# Antibody substitutions against a bacterial aromatic ring hydroxylase

Target sequence: MIHESTVLDALMDVIDPELGINIVDLGLIYGIEIDEEGDDRGISIQFTLTYPGCPVGDLIQSEIVRVVTEATGLPVGATIIWNPPWNMERMSEAARLELGYPI

Starting antibody Fv: VH: QVQLQQSGPEDVKPGASVKISCKASGYSITFGLIFWNWVKQSPGKGLEWLAHINADENKKYNPSLKSRATLTVDKSSSTVYLELRSLTSEDSSVYYCARKNLLRGRGGLDYWGQGTTVTVSS VL: DIVMTQTPSSLPVSLGDQASISCRSSQSLLVKPGLNLLEWYLQKPGQSPKLLIYKASNRESGVPDRFSGSGSGTDFTLKISRVEAEDLGIYYCFQGLKVPLTFGAGTKLELK

Backbone model:
Amino acid sequence: MIHESTVLDALMDVIDPELGINIVDLGLIYGIEIDEEGDDRGISIQFTLTYPGCPVGDLIQSEIVRVVTEATGLPVGATIIWNPPWNMERMSEAARLELGYPI
Amino acid sequence: QVQLQQSGPEDVKPGASVKISCKASGYSITFGLIFWNWVKQSPGKGLEWLAHINADENKKYNPSLKSRATLTVDKSSSTVYLELRSLTSEDSSVYYCARKNLLRGRGGLDYWGQGTTVTVSS
Amino acid sequence: DIVMTQTPSSLPVSLGDQASISCRSSQSLLVKPGLNLLEWYLQKPGQSPKLLIYKASNRESGVPDRFSGSGSGTDFTLKISRVEAEDLGIYYCFQGLKVPLTFGAGTKLELK
Repeated sequence: MIHESTVLDALMDVIDPELGINIVDLGLIYGIEIDEEGDDRGISIQFTLTYPGCPVGDLIQSEIVRVVTEATGLPVGATIIWNPPWNMERMSEAARLELGYPI
Repeated sequence: QVQLQQSGPEDVKPGASVKISCKASGYSITFGLIFWNWVKQSPGKGLEWLAHINADENKKYNPSLKSRATLTVDKSSSTVYLELRSLTSEDSSVYYCARKNLLRGRGGLDYWGQGTTVTVSS
Repeated sequence: DIVMTQTPSSLPVSLGDQASISCRSSQSLLVKPGLNLLEWYLQKPGQSPKLLIYKASNRESGVPDRFSGSGSGTDFTLKISRVEAEDLGIYYCFQGLKVPLTFGAGTKLELK
């Protein structure tokens, strides 16, 4: 049985190259759906980018698929979601502080 | 190239309000990791940080403003506003807007407006 | 509030001198090893402030390499290896860690 935490731990290895922060701490992950049974066996990842037209979006998508496939052994799809738009409040507090946002 | 253009000088009476603007050009104001800051400089004195805001209206204020200030952003005109209410002679100063960009581990107020002089006289 | 103390308040120099300006914060500005939220600004007469150094030791783009920032925690220094006429003005340190963000009182670099 694959827990959501296993998928999240794998996703922490995916770094946004513009910010130098992993995509989980950036709050880029909007959804994780795990289906281990039936005809639609696989993992669906819903994610966003910090802004539309980000040039590294394809890289992030391919890294999501790579790390989650390696961690789970299941087929993985990753879909970009634009609504709701990303907001820095989705970042972890530690990530905001490291970025230089004051307390 | 990045430029910040501020509104012109204001002469007002005690108790009045002012709303000063800072128009950004040369980049998109809508990115949420760019912050506009307001900094006050009184005659013969140093610099005092007042507040910051981003396009998503994430904002913080210096408590010294005692809730007399409101920051807003107009994305369509790429303009940030500082409204100061209940003015006294102690508010007579030059007010700067300045940009902070948090991308790629940067920091600091890298671009500044030309300043807006506010004079409060009885 | 974090109090930023600059010394000296005035620094008379001859062109070509080395100059050193101290900034001390009342609380540590260290976020993690190697990361201090301390900045240096120069304001020339009649001009807006200009960023020189961010995160204690990083020169902003276009700032000459004769400027260097150092220090960690509560004690920080700005050095100018050879003062030029364009360097004259008032220098401010600034902490970006805790609201209200605060400037030092300034150090005036001026000709003897």

The site on the hydroxylase spans loop residues Ile15 to Gly20, Thr50 and Tyr51, and much of the stretch from Trp86 to Ile103. Numbering is sequential along each chain. Antibody residues are marked heavy-chain or light-chain, and unmarked residues are the target's.

All structures and binding changes here are computational predictions, not measurements. Each variant is built from, and compared with, the best design so far, called the template.

## Around Tyr51, Glu98 and Tyr101

Q: Is the binder improved by heavy-chain Phe31 to Gln and Arg104 to His, with light-chain Lys32 to Tyr and Leu35 to Asn?

A: It appears not; predicted binding worsens. No reliable pose emerges. The light-chain substitutions remove a salt bridge partner and a nonpolar neighbor of Glu98, which may contribute.

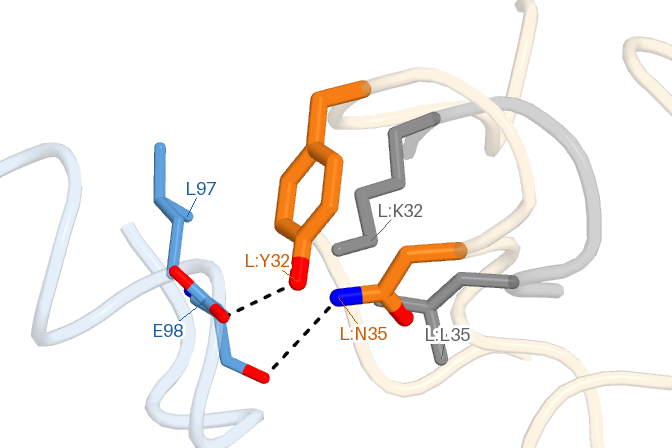
Light-chain Lys32 to Tyr and Leu35 to Asn beside Leu97 and Glu98, with old side chains gray, new ones orange and target residues blue. The close-ups each come from a single predicted structure, whose polar contacts are dashed; the description keeps to bonds found in a majority of the models.

Q: Do heavy-chain Phe35 to Leu and Leu103 to Gly give a stronger binder or a weaker one?

A: A stronger one is predicted, and it becomes the template. Heavy-chain Leu35 keeps Tyr101 but loses Met88, while heavy-chain Gly103 sheds a side chain that only grazed Glu18 and Leu19. Heavy-chain Lys60 now hydrogen-bonds to Pro102's backbone instead of packing there. Neither substitution can be credited alone.

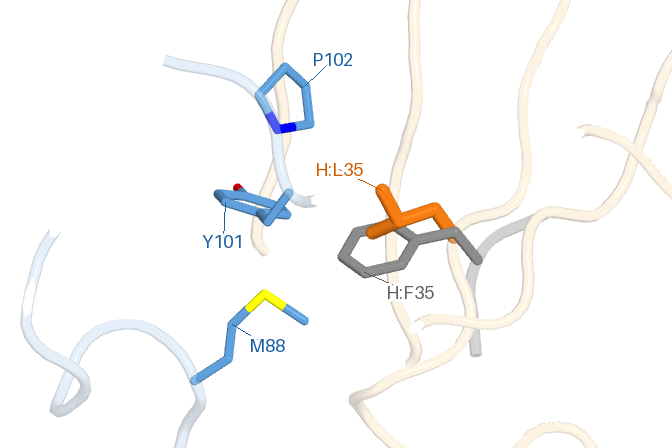
Heavy-chain Phe35 to Leu near Met88, Tyr101 and Pro102.

Q: With heavy-chain Lys60 to Arg and light-chain Gly96 to Arg, would the binder hold more firmly?

A: No, less firmly, by prediction. Light-chain Arg96 reaches Gly100 and bonds to Leu97's backbone, but heavy-chain Arg60 keeps only the Pro102 bond. Packing on Met88, Glu98 and Tyr101 thins, perhaps because arginine crowds the interface.

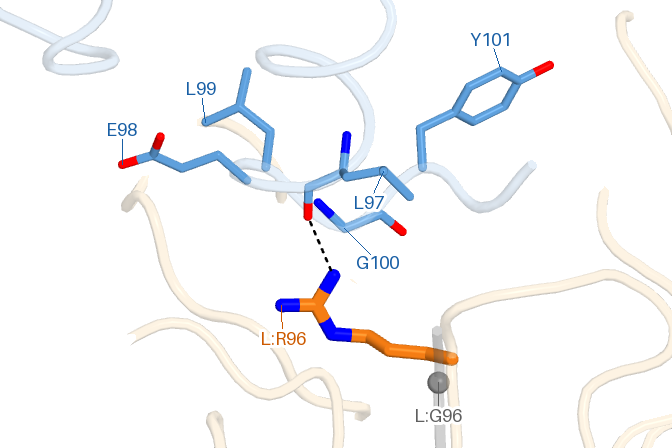
Light-chain Gly96 to Arg beside Leu97 through Tyr101.

Q: Do heavy-chain His52 to Gly and Arg104 to Tyr, with light-chain Leu35 to Glu and Val99 to Leu, improve the binder?

A: It appears not; predicted binding worsens greatly, with no dependable pose. Glycine removes a ring that lay against Tyr101 and Pro102, and the new glutamate may repel Glu98.

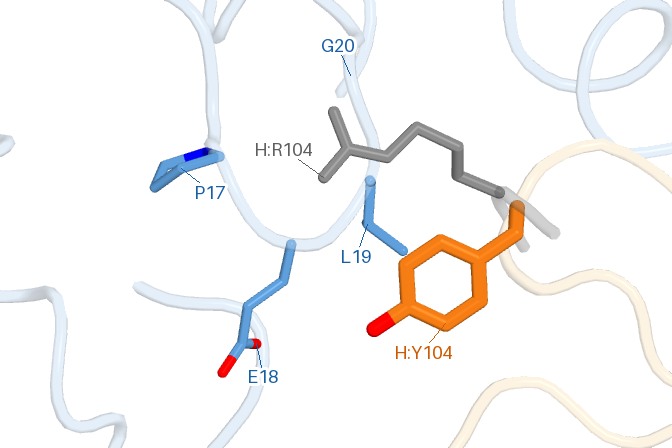
Heavy-chain Arg104 to Tyr beside Pro17 through Gly20.

## The third heavy-chain loop and its neighbors

Q: Is the variant with heavy-chain Leu102 to Pro and Gly103 to Leu stronger or weaker?

A: Weaker, in the model. Of four contacts, Met88, Leu99, Gly100 and Tyr101, the proline retains only Leu99. The restored leucine meets Leu19, but hydrogen bonds to the Gly100 and Pro102 backbones disappear. Proline's rigidity may reshape the loop.

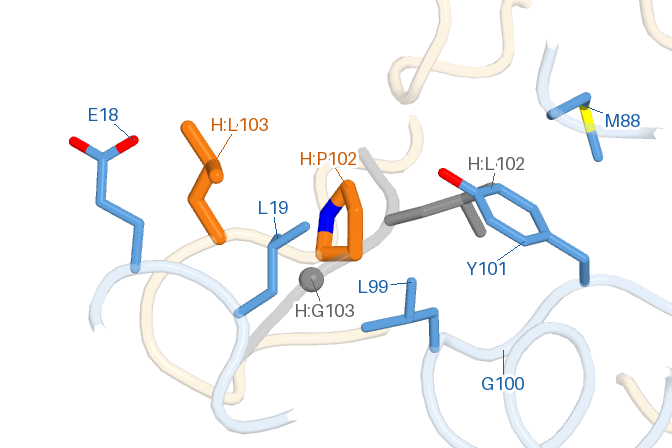
Heavy-chain Leu102 to Pro and Gly103 to Leu near Leu19, Met88, Leu99 and Tyr101.

Q: Would heavy-chain Asn54 to Leu, Lys100 to Ser and Gly103 to Tyr, with light-chain Leu101 to Ile, tighten the hold?

A: No, it is predicted to loosen. The tyrosine packs against Leu19 and Tyr51 and bonds to Thr50, while the leucine and isoleucine retain Met88 and Pro102 respectively. The short serine loses lysine's bond to Gly100's backbone, possibly offsetting the gains.

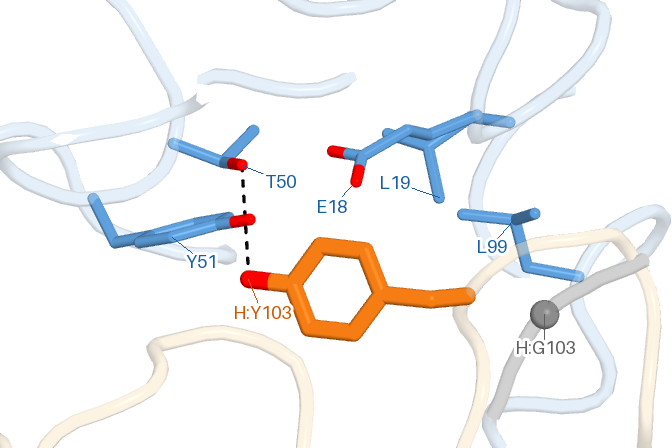
Heavy-chain Gly103 to Tyr near Leu19, Thr50 and Tyr51.

Q: Is the binder improved by heavy-chain Phe31 to Leu and Asp56 to Ala?

A: It appears not; predicted binding hardly changes. Leucine only brushes Tyr51, where phenylalanine packed, and the aspartate was already marginal at Trp86 and Asn87. Neither original side chain seems essential.

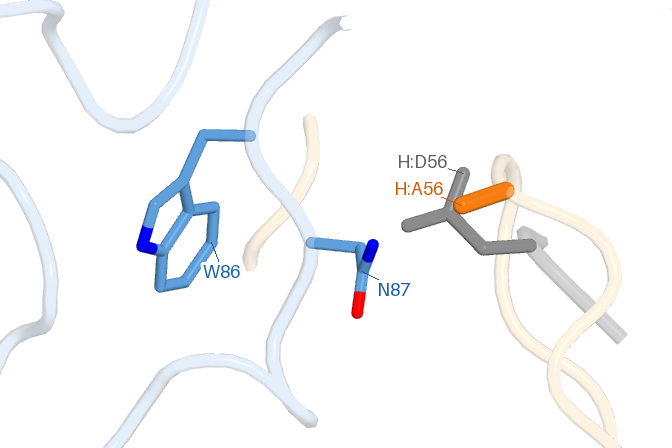
Heavy-chain Asp56 to Ala beside Trp86 and Asn87.

Q: Do heavy-chain Phe31 to His and Leu102 to Ile strengthen or weaken the binder?

A: Neither; it is predicted to bind equivalently. Histidine keeps a ring against Tyr51, and isoleucine preserves the Met88, Leu99 and Tyr101 contacts, though not Gly100. Similar shapes probably suffice.

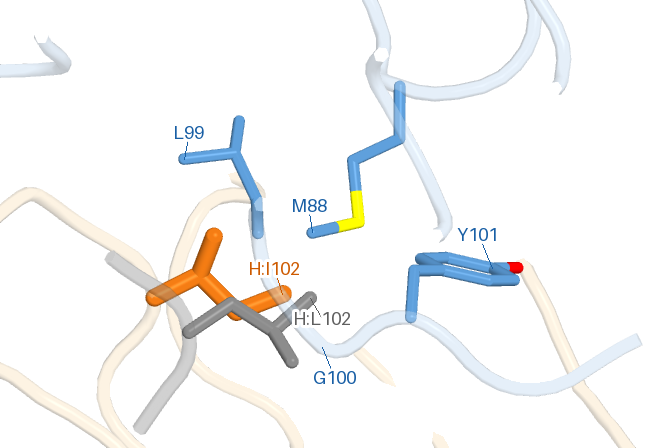
Heavy-chain Leu102 to Ile near Met88, Leu99, Gly100 and Tyr101.

Q: With heavy-chain Leu102 to Phe and light-chain Leu101 to Phe, would the binder grip more firmly?

A: No, much less firmly, by prediction, and its placement is uncertain. Both leucines sit against the Leu99 to Pro102 stretch, where one or both rings may be too bulky.

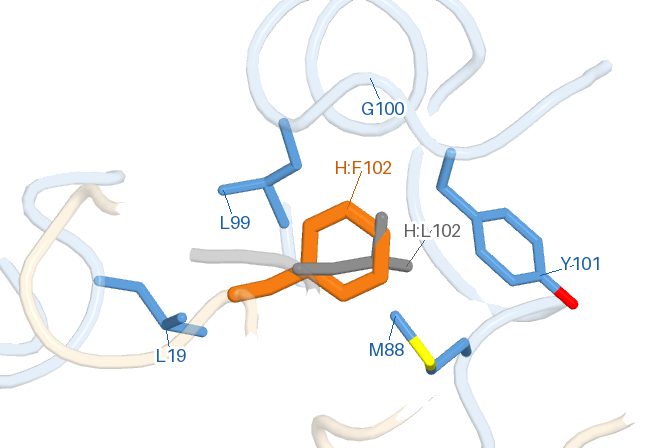
Heavy-chain Leu102 to Phe near Met88, Leu99 and Tyr101.

## The first loops of both chains

Q: Do light-chain Leu37 to Asp and Gly96 to Leu improve the binder?

A: It appears not; modelled binding worsens and the pose shifts. Aspartate abandons the Gly100 contact, and the new leucine merely grazes Glu93, whereas glycine lay near Gly100 and Pro102. This spot may suit neither a negative charge nor extra bulk.

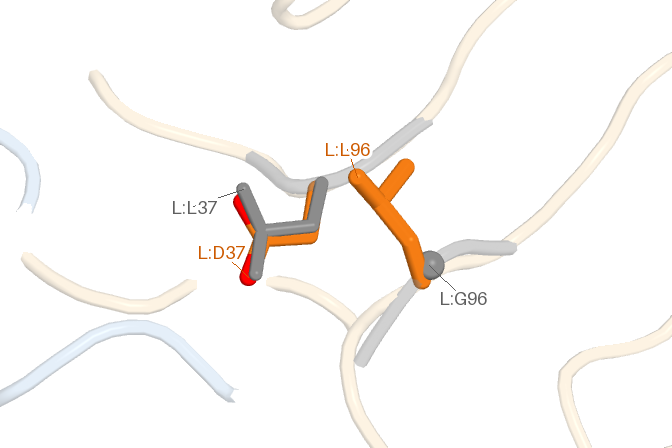
Light-chain Gly96 to Leu and Leu37 to Asp, with the old binder overlaid on the new pose and no target residue close enough to draw.

Q: Is the variant with heavy-chain Leu35 to Phe and light-chain Val31 to Asn stronger or weaker?

A: Stronger, by prediction, and it becomes the template. The restored ring covers Met88 as well as Tyr101. Asparagine's amide bonds to Leu97's backbone where valine could only pack, and light-chain Lys32 and Pro33 also meet Leu97. These gains apparently outweigh lost bonds to Gly100 and Pro102.

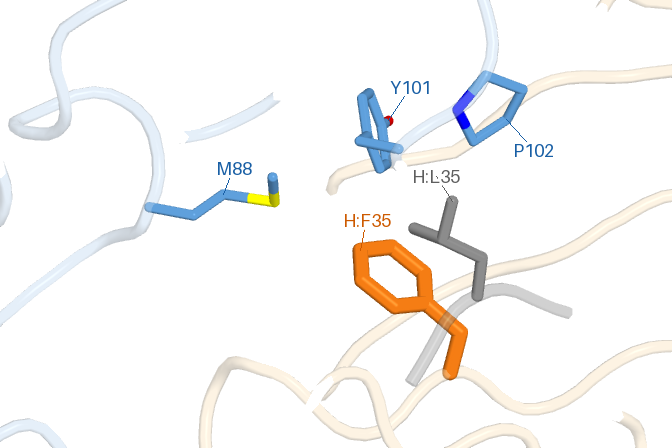
Heavy-chain Leu35 to Phe near Met88, Tyr101 and Pro102.

Q: Would heavy-chain Gly32 to Ile and light-chain Pro33 to His give a firmer hold?

A: No, a far looser one is predicted. Isoleucine packs against Trp86, which glycine scarcely reached, and histidine keeps Leu97 and Glu98. Heavy-chain Asn58 loses Met88, but the contacts do not explain so large a drop.

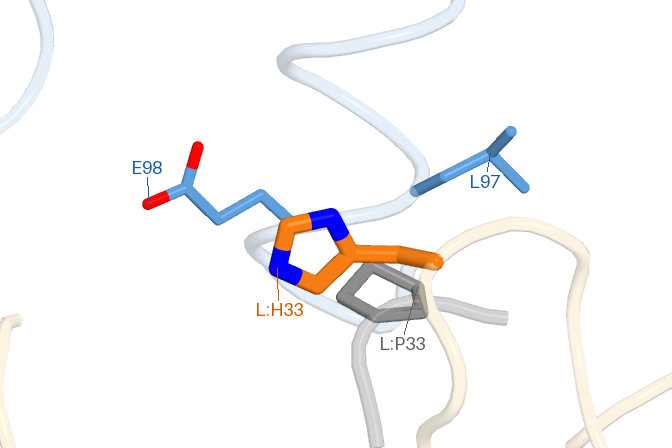
Light-chain Pro33 to His beside Leu97 and Glu98.

Q: Is the binder improved by heavy-chain Leu33 to Ile and light-chain Leu37 to Val?

A: It appears not; predicted binding worsens. Isoleucine keeps Leu19 and Trp86 but loses Leu99, and valine hardly reaches Gly100. Leucine's reach may suit these positions better than side chains that branch next to the backbone.

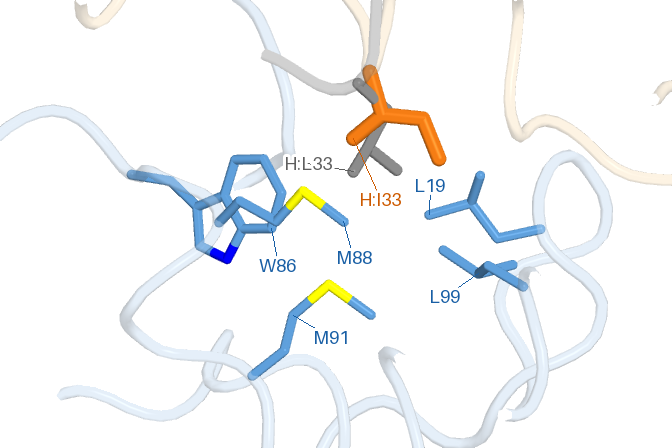
Heavy-chain Leu33 to Ile near Leu19, Trp86 and Leu99.

Q: Do heavy-chain Gly32 to Thr and Phe35 to Leu make a stronger binder or a weaker one?

A: A much weaker one, in the model. Threonine only skims Trp86 through Met88, leucine loses Met88, and heavy-chain Arg104 loses its backbone bond to Glu18. The same leucine featured in an earlier improvement, so replacing the flexible glycine is the likelier cause.

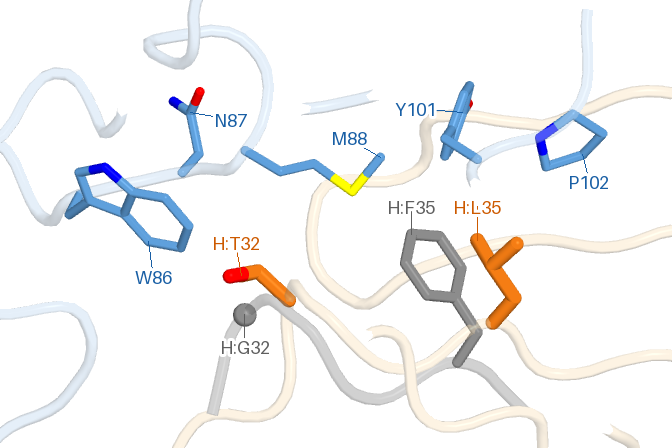
Heavy-chain Phe35 to Leu and Gly32 to Thr near Trp86, Met88 and Tyr101.

## The target's tail and nearby loops

Q: Would heavy-chain Phe31 to Ser, Leu102 to Val and Arg106 to Lys, with light-chain Leu97 to Tyr, hold the target more firmly?

A: Yes, by prediction, and this becomes the template. Tyrosine keeps the backbone bond to Ile103 and adds packing against it. Serine retains Tyr51 but not Thr50, valine retains Tyr101, and lysine, like arginine, makes no lasting contact. Heavy-chain Leu33 trades Leu99 for Thr50 and a backbone bond to Tyr101. The gain belongs to the set as a whole.

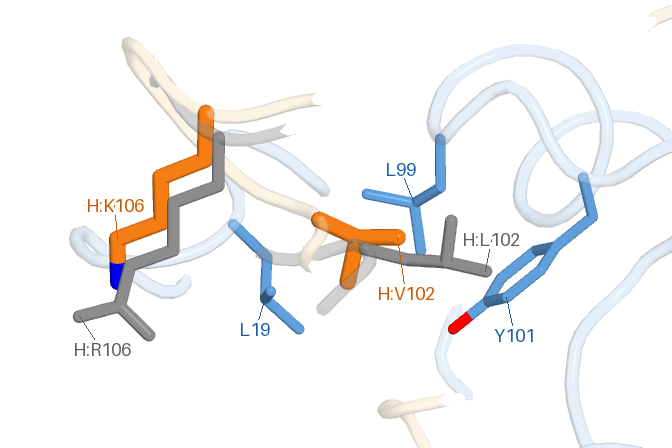
Heavy-chain Leu102 to Val and Arg106 to Lys, with Leu19, Leu99 and Tyr101.

Q: Do light-chain Tyr97 to Met and Leu101 to Phe improve the binder?

A: It appears not; predicted binding falls sharply, without a trustworthy pose. The ring against Ile103 is gone, and phenylalanine may again be too large beside Pro102.

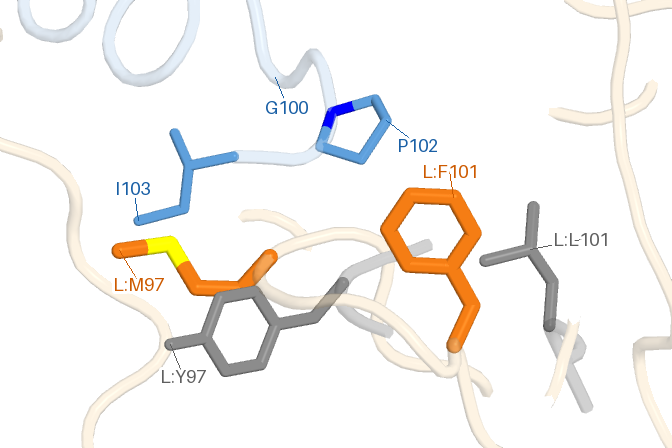
Light-chain Tyr97 to Met and Leu101 to Phe near Gly100, Pro102 and Ile103.

Q: Is the variant with heavy-chain Gly32 to Val and Gly103 to Ser, plus light-chain Leu37 to Pro and Tyr97 to Trp, stronger or weaker?

A: Far weaker, by prediction, with no convincing pose. Two flexible glycines go, and the side chains meeting Gly100 and Ile103 change shape, so the cause cannot be singled out.

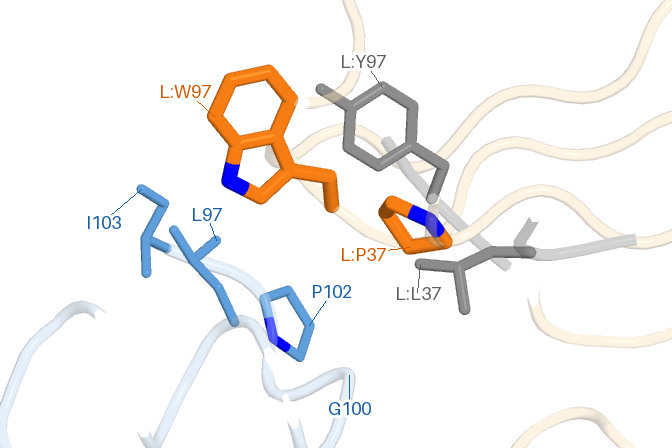
Light-chain Tyr97 to Trp and Leu37 to Pro near Leu97, Gly100, Pro102 and Ile103.

Q: Would heavy-chain Leu33 to Met and light-chain Leu101 to Asn tighten the hold?

A: No, the predicted hold is much looser and the pose unresolved. Flexible methionine may fit less well among Leu19, Thr50 and Trp86, and polar asparagine seems a poor partner for Pro102's ring.

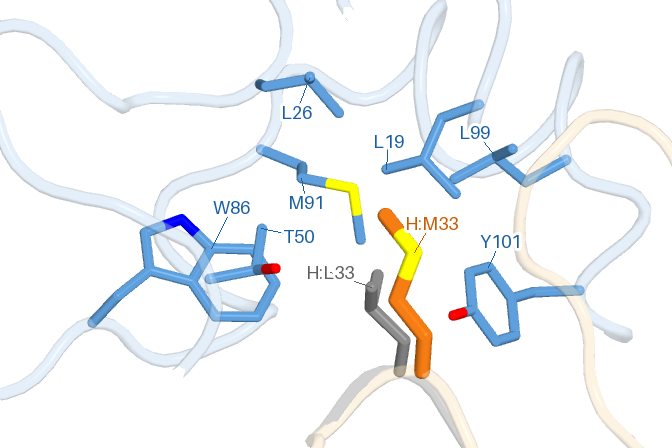
Heavy-chain Leu33 to Met, overlaid on the earlier pose, near Leu19, Thr50, Trp86 and Tyr101.

## What the target wants

The best design overall: VH: QVQLQQSGPEDVKPGASVKISCKASGYSITSGLIFWNWVKQSPGKGLEWLAHINADENKKYNPSLKSRATLTVDKSSSTVYLELRSLTSEDSSVYYCARKNVGRGKGGLDYWGQGTTVTVSS VL: DIVMTQTPSSLPVSLGDQASISCRSSQSLLNKPGLNLLEWYLQKPGQSPKLLIYKASNRESGVPDRFSGSGSGTDFTLKISRVEAEDLGIYYCFQGYKVPLTFGAGTKLELK

It carries heavy-chain Phe31 to Ser, Leu102 to Val, Leu103 to Gly and Arg106 to Lys, plus light-chain Val31 to Asn and Leu97 to Tyr. Its predicted binding is far better than the start's, with moderate confidence in the interface.

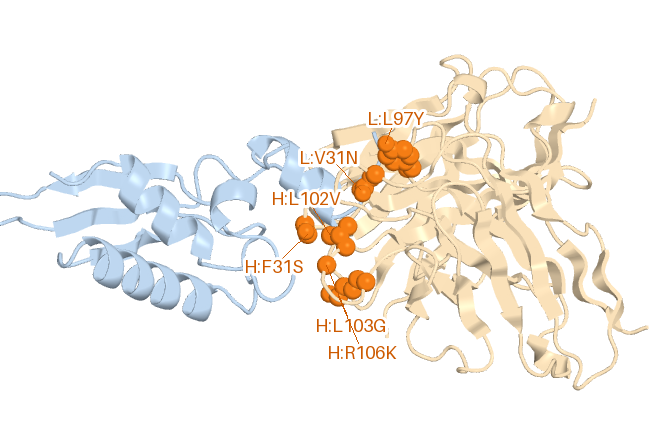
The final complex, with the target pale blue, the binder pale orange and side chains that differ from the start as orange spheres.

Since substitutions always come in groups, preferences at single positions are inferences. The predictions favor nonpolar packing: heavy-chain Leu33 against Leu19 and Trp86, heavy-chain Phe35 against Met88 and Tyr101 (though leucine can serve), and a modest aliphatic residue at heavy-chain 102. Light-chain Leu37, Leu101 and Tyr97 cover Gly100, Pro102 and Ile103 respectively. Hydrogen bonds to the target's backbone complete the interface, from light-chain Asn31 to Leu97, light-chain Tyr97 and Val99 to Ile103, and heavy-chain Arg104 to Glu18. Heavy-chain 31 tolerates several side chains.

The predictions disfavor replacing the glycines at heavy-chain 32 and 103 or light-chain 96, putting phenylalanine at heavy-chain 102 or light-chain 101, and placing acidic residues beside Glu98 or Gly100.